# Antibody variants against the Mycobacterium tuberculosis ATP synthase epsilon chain

Target, the ATP synthase epsilon chain: AELNVEIVAVDRNIWSGTAKFLFTRTTVGEIGILPRHIPLVAQLVDDAMVRVEREGEKDLRIAVDGGFLSVTEEGVSILAESAEFESEIDEAAAKQDSESDDPRIAARGRARLRAVGAID

Starting Fv, with heavy and light chains each numbered sequentially: VH: EVQLVQSGAEVKKPGSSVKVSCKASGGIFIFDIYSWVRQAPGQGLEWMGGILPLFDKLNYAQKFQGRVTITADESTSTAYMELSSLRSEDTAVYYCARKNLLFPKKLKGQTSWGQGTLVTVSS VL: NFMLTQPHSVSESPGKTVTISCTRSSGSTGPLIVYWYQQRPGSAPTTVIYRNDKRPSGVPDRFSGSIDSSSNSASLTISGLKTEDEADYYCQSHGGKEIDLVFGGGTKLTVL

A model of the two together, with the target as the first chain:
């Protein structure tokens, strides 16, 4: 069985495809989505990273700024204000942002650091 | 179940402004993209700009930058487009379009269109 | 900053099949995801295909959409053509942001 995944971001078109598993952090806790997961809607934390595990391919790791997760019988959708793939992230810039006095910039920095694997 | 109802036709003089409303029903207003698209007589569809109320994010087509203002009012579930410094070339039918991003599930990914608002600019 | 190019017009007889193309200009990156709208004179557009190949409820299965990645293009195919299919057809894709729309120039379908 496969999980259909759509990631839609306002700042750009992101990705759609199939996966074995999707993992992220919501305001009420960490969540893992397998195929045929029960329906739900959840808000992602401000510093969320989304991990998409695919059959025979490298995991996608995506920093998400301001997002919602929706699970239906058809799969899982993420609506985000912005998103960056691991491969697009400048780790040094993310570290600087994570140390910002502005809570929104700091959260964005942490999401990007999680996507590149620099923090948990 | 999902509907977009636009304000009525308007006749305007050159140099004035027009503000067209688009009342949405069904779904969850702030989760969808509201786009403004116009069509001059005998011409194709021309994107003017759009807004996603959830994030208060908006963008305008370069051609209209500086003349168009797009807003949304969550309390009334209404999107607005205001076009200023009107000229005769702005005579067109103005459409709002709603792309459902999450809800309702059966409309996810689909676009619904308002009925259109004719704006005539003449002296 | 890409363009979508459609033929200006196409015509075909009732019962036959027509294909309307939509080609994205070269130099564009990212997946091509296309929407198709039908517009009859005096009416608002309506969606006949979304996200490349999906039909809204109520759209007949004789309407189909496809993508050809090698030619960077999309196609709307209407089989079993009926006189009520006579309309303008527009393709649409997203620009660099999901909020940005790019429309093709439109194709007038005449059913003779």
């Amino acid at each position: 069985a496969e999980l259909n995944v759509e990631i839609v971001a306002v700042d750009r078109n992101i990705w759609s495809g199939t996966a074995k598993f999707l993992f992220t952090r919501t305001t009420v806790g960490e969540i893992g989505i397998l195929p045929r997961h029960i329906p739900l809607v959840a808000q992602l934390v401000d510093d969320a990273m989304v991990r998409v595990e695919r059959e025979g391919e490298k995991d996608l790791r995506i920093a998400v700024d301001g997002g919602f997760l929706s699970v239906t019988e058809e799969g899982v959708s993420i609506l985000a204000e912005s998103a960056e793939f691991e491969s697009e992230i400048d780790e040094a810039a993310a570290k600087q942002d994570s140390e910002s006095d502005d809570p929104r910039i700091a959260a964005r920095g942490r999401a990007r650091l999680r996507a590149v694997g620099a923090i948990d | 179940e999902v509907q977009l109802v636009q304000s009525g036709a308007e006749v305007k003089k050159p140099g004035s402004s027009v503000k067209v409303s688009c009342k949405a029903s069904g779904g969850i207003f702030i989760f969808d993209i509201y786009s403004w698209v116009r069509q001059a007589p005998g011409q194709g569809l021309e994107w003017m700009g759009g807004i996603l109320p959830l994030f208060d994010k908006l963008n305008y087509a370069q051609k209209f930058q500086g003349r168009v203002t797009i807003t949304a009012d969550e309390s009334t579930s209404t999107a607005y487009m205001e076009l200023s410094s009107l000229r005769s070339e702005d005579t067109a039918v103005y459409y709002c379009a709603r792309k459902n991003l999450l809800f309702p599930k059966k409309l996810k990914g689909q676009t619904s269109w308002g009925q259109g608002t004719l704006v005539t600019v003449s002296s | 900053n890409f363009m979508l190019t459609q033929p200006h017009s196409v015509s075909e007889s009732p019962g036959k099949t027509v294909t309307i193309s939509c080609t994205r200009s070269s130099g564009s990156t990212g997946p091509l995801i296309v929407y198709w709208y039908q517009q009859r004179p005096g009416s608002a557009p309506t969606t006949v295909i979304y996200r490349n190949d999906k039909r809204p409820s109520g759209v007949p299965d004789r309407f189909s959409g496809s993508i050809d990645s090698s030619s960077n293009s999309a196609s709307l195919t209407i089989s079993g053509l009926k006189t009520e299919d006579e309309a303008d057809y527009y393709c649409q894709s997203h620009g660099g942001k999901e909020i940005d729309l790019v429309f093709g120039g439109g194709t007038k379908l005449t059913v003779l």

Nothing here is measured: the structures and outcomes all come from computational prediction.

## Light CDR3 and the target's Val10 turn

If light Gly96Ser is engineered into this binder, the target is predicted to find it a far looser partner. Glycine only brushes target Asp11, Arg12 and Asn13, while serine makes a backbone-to-backbone hydrogen bond with Asn13. The contacts don't explain the drop, and the starting design remains the baseline.

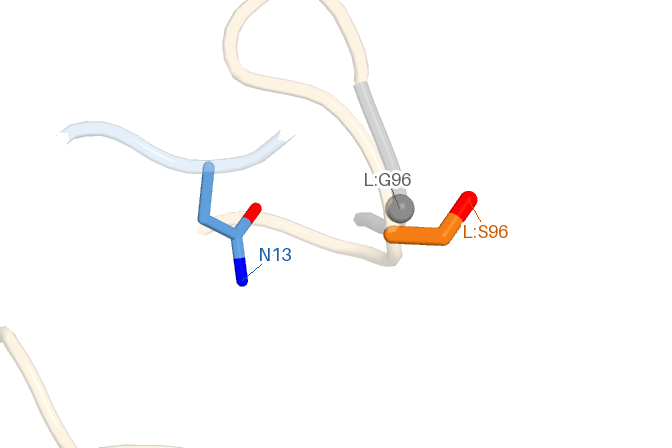
Light Gly96Ser beside target Asn13, with the old side chain in gray, the new one in orange and target residues in blue. Throughout, dashed lines are the polar contacts of just the one model drawn; a bond that most other predictions lack is treated as absent in the text.

For the light Lys97Ser/Glu98His variant, the predicted affinity improves. Light Ser97 adds target Val10 to the existing Asp11 contact. Light His98 keeps the backbone hydrogen bond to target Val10, gains packing against Val10 and Arg12, and hydrogen-bonds to Asn13. A ring that both packs and hydrogen-bonds plausibly suits this turn, though the pose shifts and neither replacement is tested alone. Both enter the baseline.

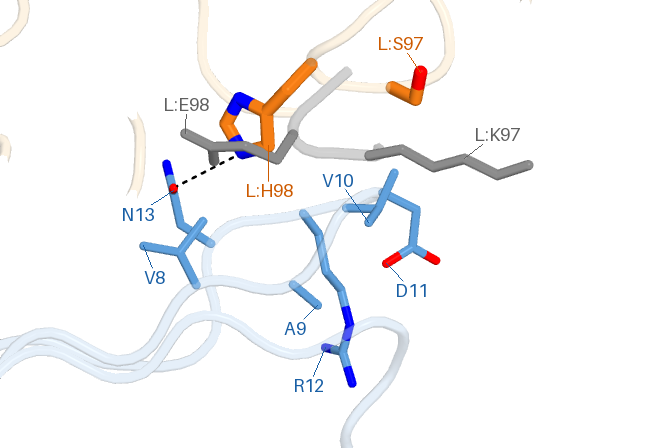
Light Lys97Ser/Glu98His along target Val8 to Asn13.

## The heavy loops on the target's strands, with light CDR3 alongside

When heavy Leu54Thr/Leu102Gln is introduced, the modelled complex is about as tight as before. Heavy Thr54 still rests on target Phe68 and Leu79. Heavy Gln102 hydrogen-bonds to target Ser77 but gives up leucine's packing on Ser70, Ser77, Ile78 and Leu79. New contacts elsewhere, including heavy Phe31 on target Leu79, may compensate. The baseline stays.

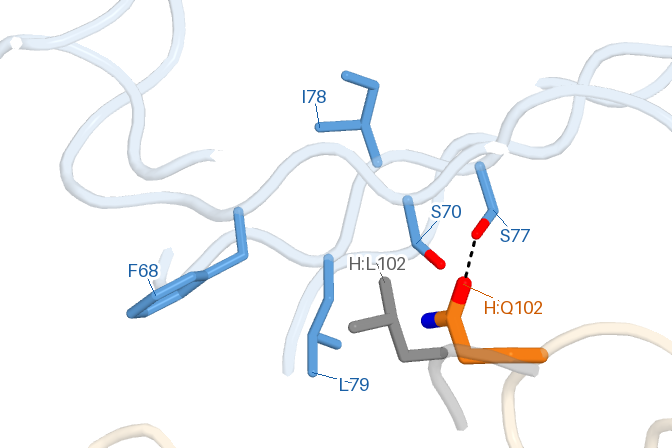
Heavy Leu102Gln with target Phe68, Ser70, Ser77, Ile78 and Leu79.

With heavy Leu102Asn and light His98Leu built in, the target is expected to find a looser partner. Heavy Asn102 behaves much like the glutamine, bonding to target Ser77. Light Leu98 retains the backbone bond but loses target Val8 and the Asn13 hydrogen bond. That makes the light replacement my likelier suspect, and neither is kept.

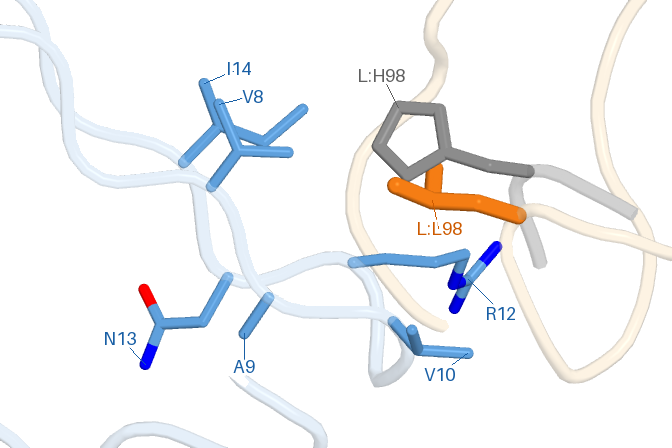
Light His98Leu with target Val8, Val10, Arg12 and Asn13.

For heavy Lys105Pro, the computed affinity declines. Proline lies against target Thr72, whereas lysine touches Glu74, and heavy Leu54 and Phe55 both lose target Leu79. In this background, a stiffer loop may disturb the neighbouring hydrophobic packing. The candidate is set aside.

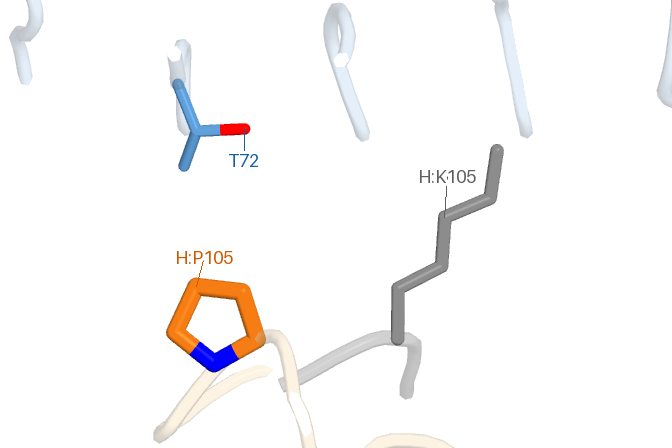
Heavy Lys105Pro near target Thr72, with the old binder overlaid on the new pose.

When heavy Leu54Val/Lys105Pro/Lys108Ile and light Ile33Thr are introduced, the predicted complex is tighter. Heavy Val54 keeps target Phe68 and releases Leu79, while heavy Phe31 gains target Leu79 and heavy Phe55 gains target Phe68. Heavy Ile108 meets target Glu6 where lysine has no stable partner, and light 33 only grazes target Asn13 either way. Heavy Pro105 again touches target Thr72, so its companions apparently offset or remove its cost. All four join the baseline.

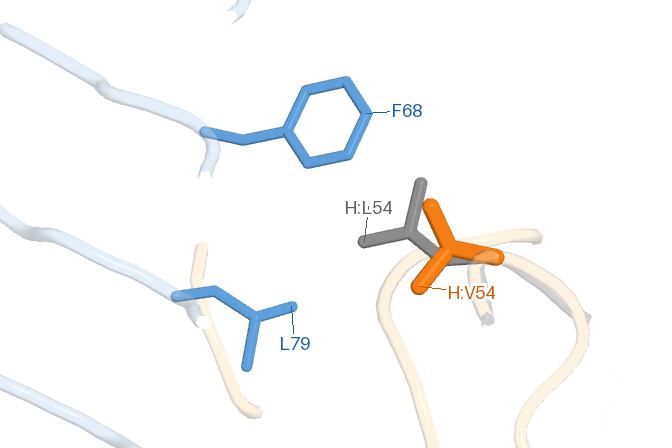
Heavy Leu54Val with target Phe68 and Leu79.

If heavy Pro104Leu and light His94Leu/Ser97Lys/His98Ile go in, the binder is predicted to be a looser partner. Heavy Leu104 hardly reaches the target, light Leu94 gains target Arg12, and light Lys97 keeps target Val10. Light Ile98 still packs but cannot make histidine's hydrogen bond to the target Ala9 backbone, one possible cost. The baseline stands.

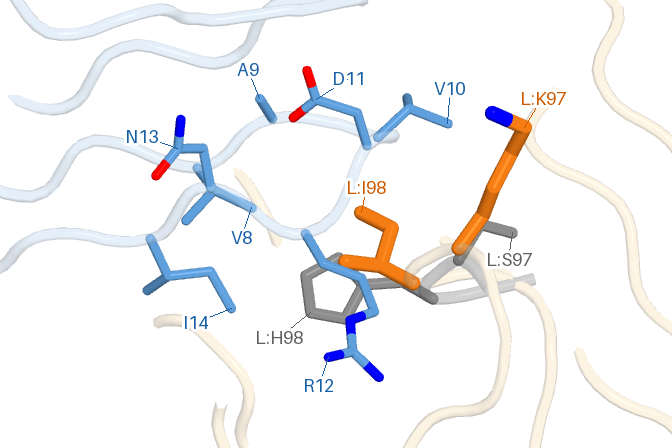
Light Ser97Lys/His98Ile along target Val8 to Ile14.

For heavy Phe31Ile/Leu52Phe/Leu101Val with light Ser97Asn, the modelled affinity falls sharply. Heavy Phe31 spans target Val41, Phe68 and Leu79, whereas isoleucine only skims Leu79. Heavy Phe52 gains packing on target Val10 and Leu79, heavy Val101 keeps target Leu79, and light Asn97 moves from target Val10 to Asp11. Lost aromatic coverage is a reasonable, if unisolated, explanation. Nothing carries forward.

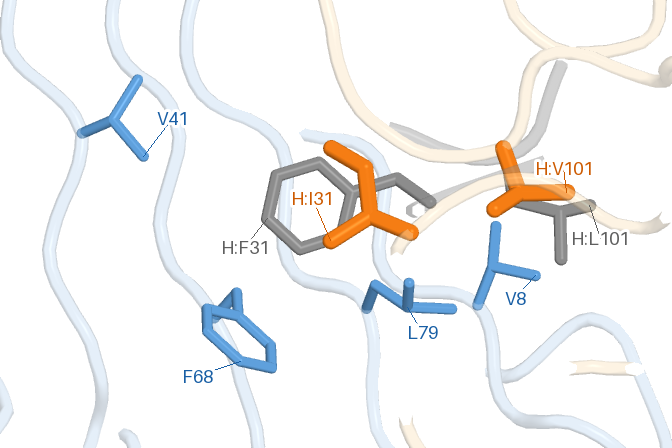
Heavy Phe31Ile/Leu101Val with target Val8, Val41, Phe68 and Leu79.

When heavy Pro105His/Ile108Gly and light Thr29Ser/His98Glu are introduced, the computed complex is far weaker. The heavy replacements give up packing on target Thr72 and Glu6, while light 29 stays outside the interface. Light Glu98 loses target Arg12 and the Ala9 bond, and its charge may sit poorly near target Asp11. The losses probably add up, and the baseline is unchanged.

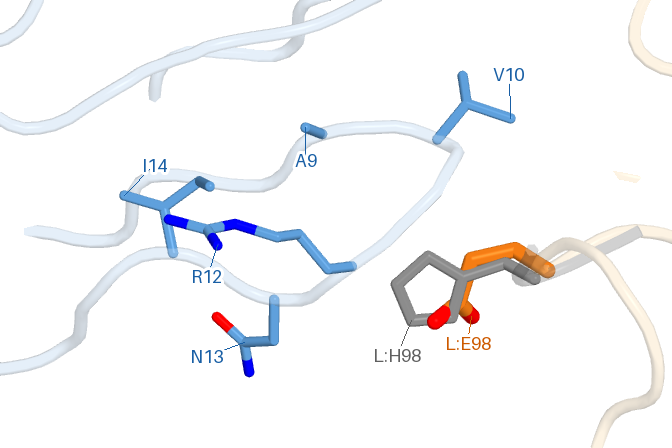
Light His98Glu with target Ala9, Val10, Arg12 and Asn13.

Put in heavy Phe55Leu/Phe103Gln/Ile108Ser with light His98Asp, and the target is predicted to find a much looser partner. No reliable binding arrangement emerges, so the new contacts are unknown. In the baseline, heavy Phe55 stretches from target Val10 across Phe68 and Leu79 to Glu81. Shrinking it while altering three other contact residues may remove too much packing. The candidate is dropped.

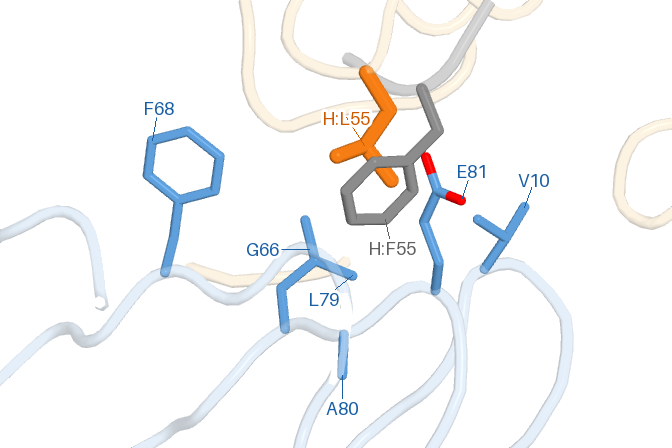
Heavy Phe55Leu with target Val10, Gly66, Phe68 and Leu79 to Glu81.

For heavy Phe103Gly, the predicted affinity improves slightly. The ring's contact with target Thr72 gives way to a backbone hydrogen bond with Ser77. Heavy Pro104 takes over target Thr72, and heavy Pro105 shifts to target Asn4 and Glu74. Glycine may let the loop settle against the strands, and this becomes the baseline.

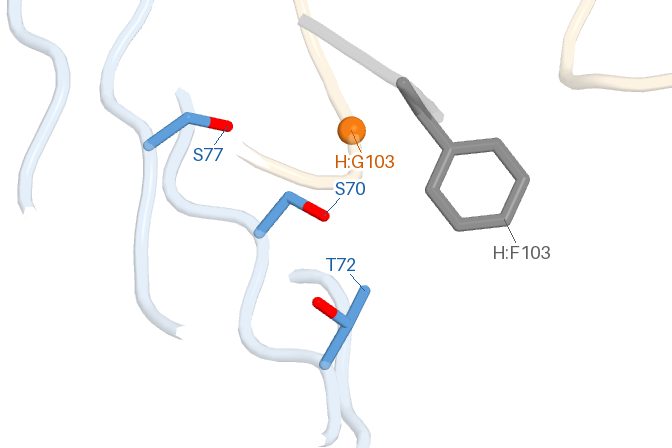
Heavy Phe103Gly with target Ser70, Thr72 and Ser77.

## Around target Glu81 and Glu6

When heavy Val54Ile/Phe55Arg/Gly103Thr and light Ile99Tyr are introduced, the modelled complex is weaker. Heavy Ile54 keeps target Phe68, but heavy Arg55 trades broad packing for a hydrogen bond to the target Gly66 backbone and a salt bridge with Glu81. Light Tyr99 also bonds to that glutamate, while heavy Lys57 loses its bridge to it. Heavy Thr103 lacks the bond to target Ser77. The new polar contacts seem not to cover the losses, so the baseline stays.

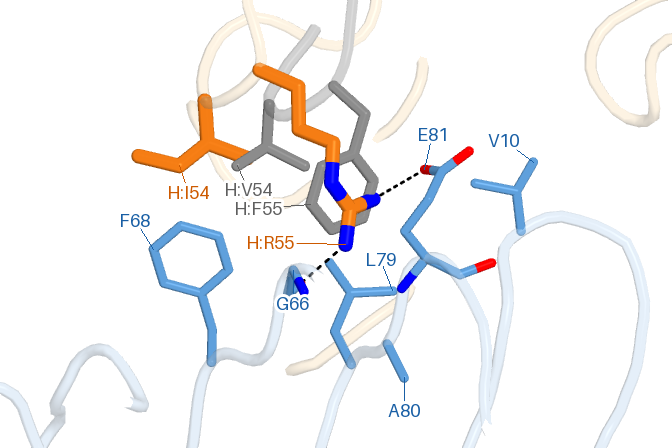
Heavy Val54Ile/Phe55Arg with target Val10, Gly66, Phe68, Leu79 and Glu81.

If light Arg51Lys/Gly96Glu is engineered in, the target is expected to find an essentially unchanged partner. Lysine preserves the salt bridge to target Glu6, and glutamate, like glycine, only brushes target Asp11. Light 96 therefore doesn't seem to require glycine in this background. Neither replacement is adopted.

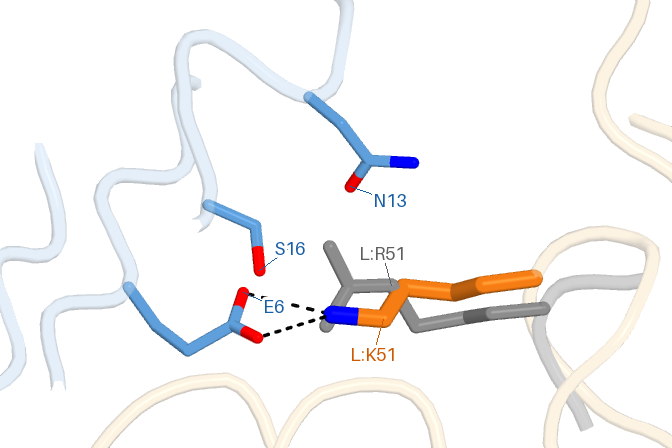
Light Arg51Lys with target Glu6, Asn13 and Ser16.

## Heavy CDR3 and the target's Phe68 strand

For heavy Leu102Phe/Pro104Ser/Lys106Arg/Ile108Leu, the computed affinity holds steady. Heavy Phe102 exchanges target Ser77 and Ile78 for Val41 and Leu69. Heavy Ser104 swaps packing on target Thr72 for a hydrogen bond to Glu74, heavy Arg106 preserves a salt bridge to that glutamate, and heavy Leu108 keeps target Glu6. These look like even trades, and the baseline stands.

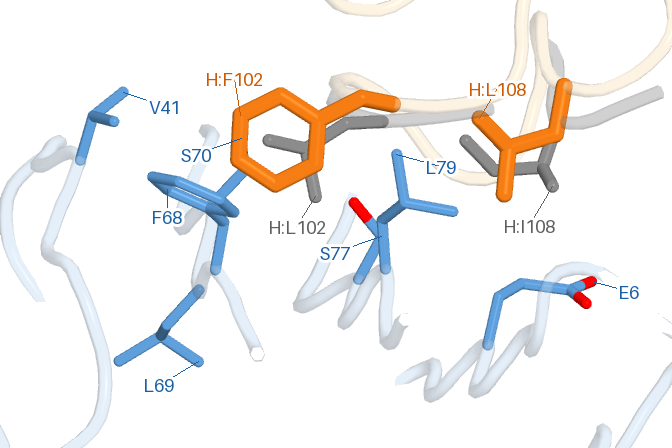
Heavy Leu102Phe/Ile108Leu with target Glu6, Val41, Phe68, Leu69 and Ser77.

When heavy Leu102Phe is paired with light His98Asn, the predicted complex is about as tight as the baseline, which is retained. Phenylalanine makes the same exchange as before. Asparagine loses histidine's packing but keeps the hydrogen bonds to target Ala9, Val10 and Asn13, suggesting that these matter more than the ring.

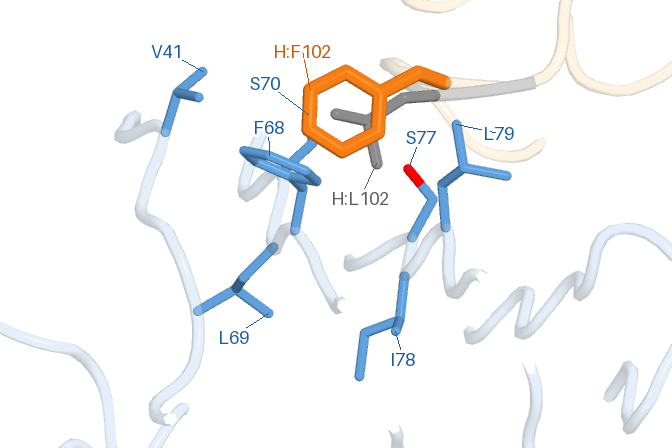
Heavy Leu102Phe with target Val41, Phe68 to Ser70 and Ser77 to Leu79.

## The whole interface

The best candidate carries heavy Leu54Val/Phe103Gly/Lys105Pro/Lys108Ile and light Ile33Thr/Lys97Ser/Glu98His, and is predicted to bind far better than the start.

Its sequence: VH: EVQLVQSGAEVKKPGSSVKVSCKASGGIFIFDIYSWVRQAPGQGLEWMGGILPVFDKLNYAQKFQGRVTITADESTSTAYMELSSLRSEDTAVYYCARKNLLGPPKLIGQTSWGQGTLVTVSS VL: NFMLTQPHSVSESPGKTVTISCTRSSGSTGPLTVYWYQQRPGSAPTTVIYRNDKRPSGVPDRFSGSIDSSSNSASLTISGLKTEDEADYYCQSHGGSHIDLVFGGGTKLTVL

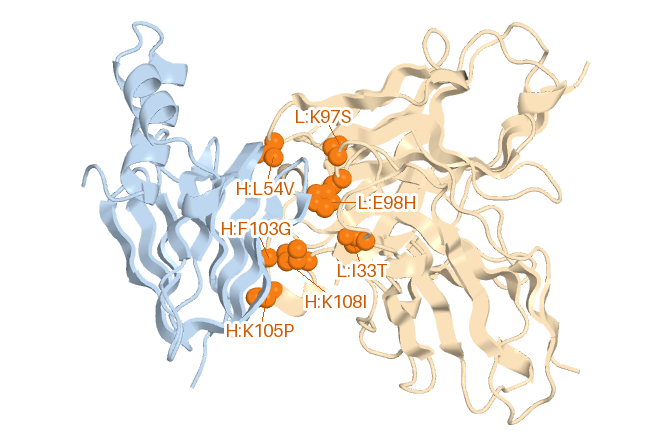
The final complex, with the target in pale blue, the binder in pale orange and side chains that differ from the start as orange spheres.

The predictions favor hydrophobic cover over target Phe68 and Leu79, from phenylalanines at heavy 31 and 55, supported by heavy Val54, Leu101 and leucine or phenylalanine at heavy 102. At the target's Val10 turn, they favor backbone pairing plus a hydrogen-bonding histidine or asparagine at light 98. Glycine at heavy 103 helps slightly, while positive side chains at heavy 57, heavy 106 and light 51 meet target Glu81, Glu74 and Glu6, respectively.

They lean against aliphatic or acidic residues at light 98, losing the ring at heavy 31 or 55, and very small residues at heavy 108, though these cautions all come from combined replacements. Light Ser96 fares badly in its only test, and heavy Pro105 is favored only alongside other changes.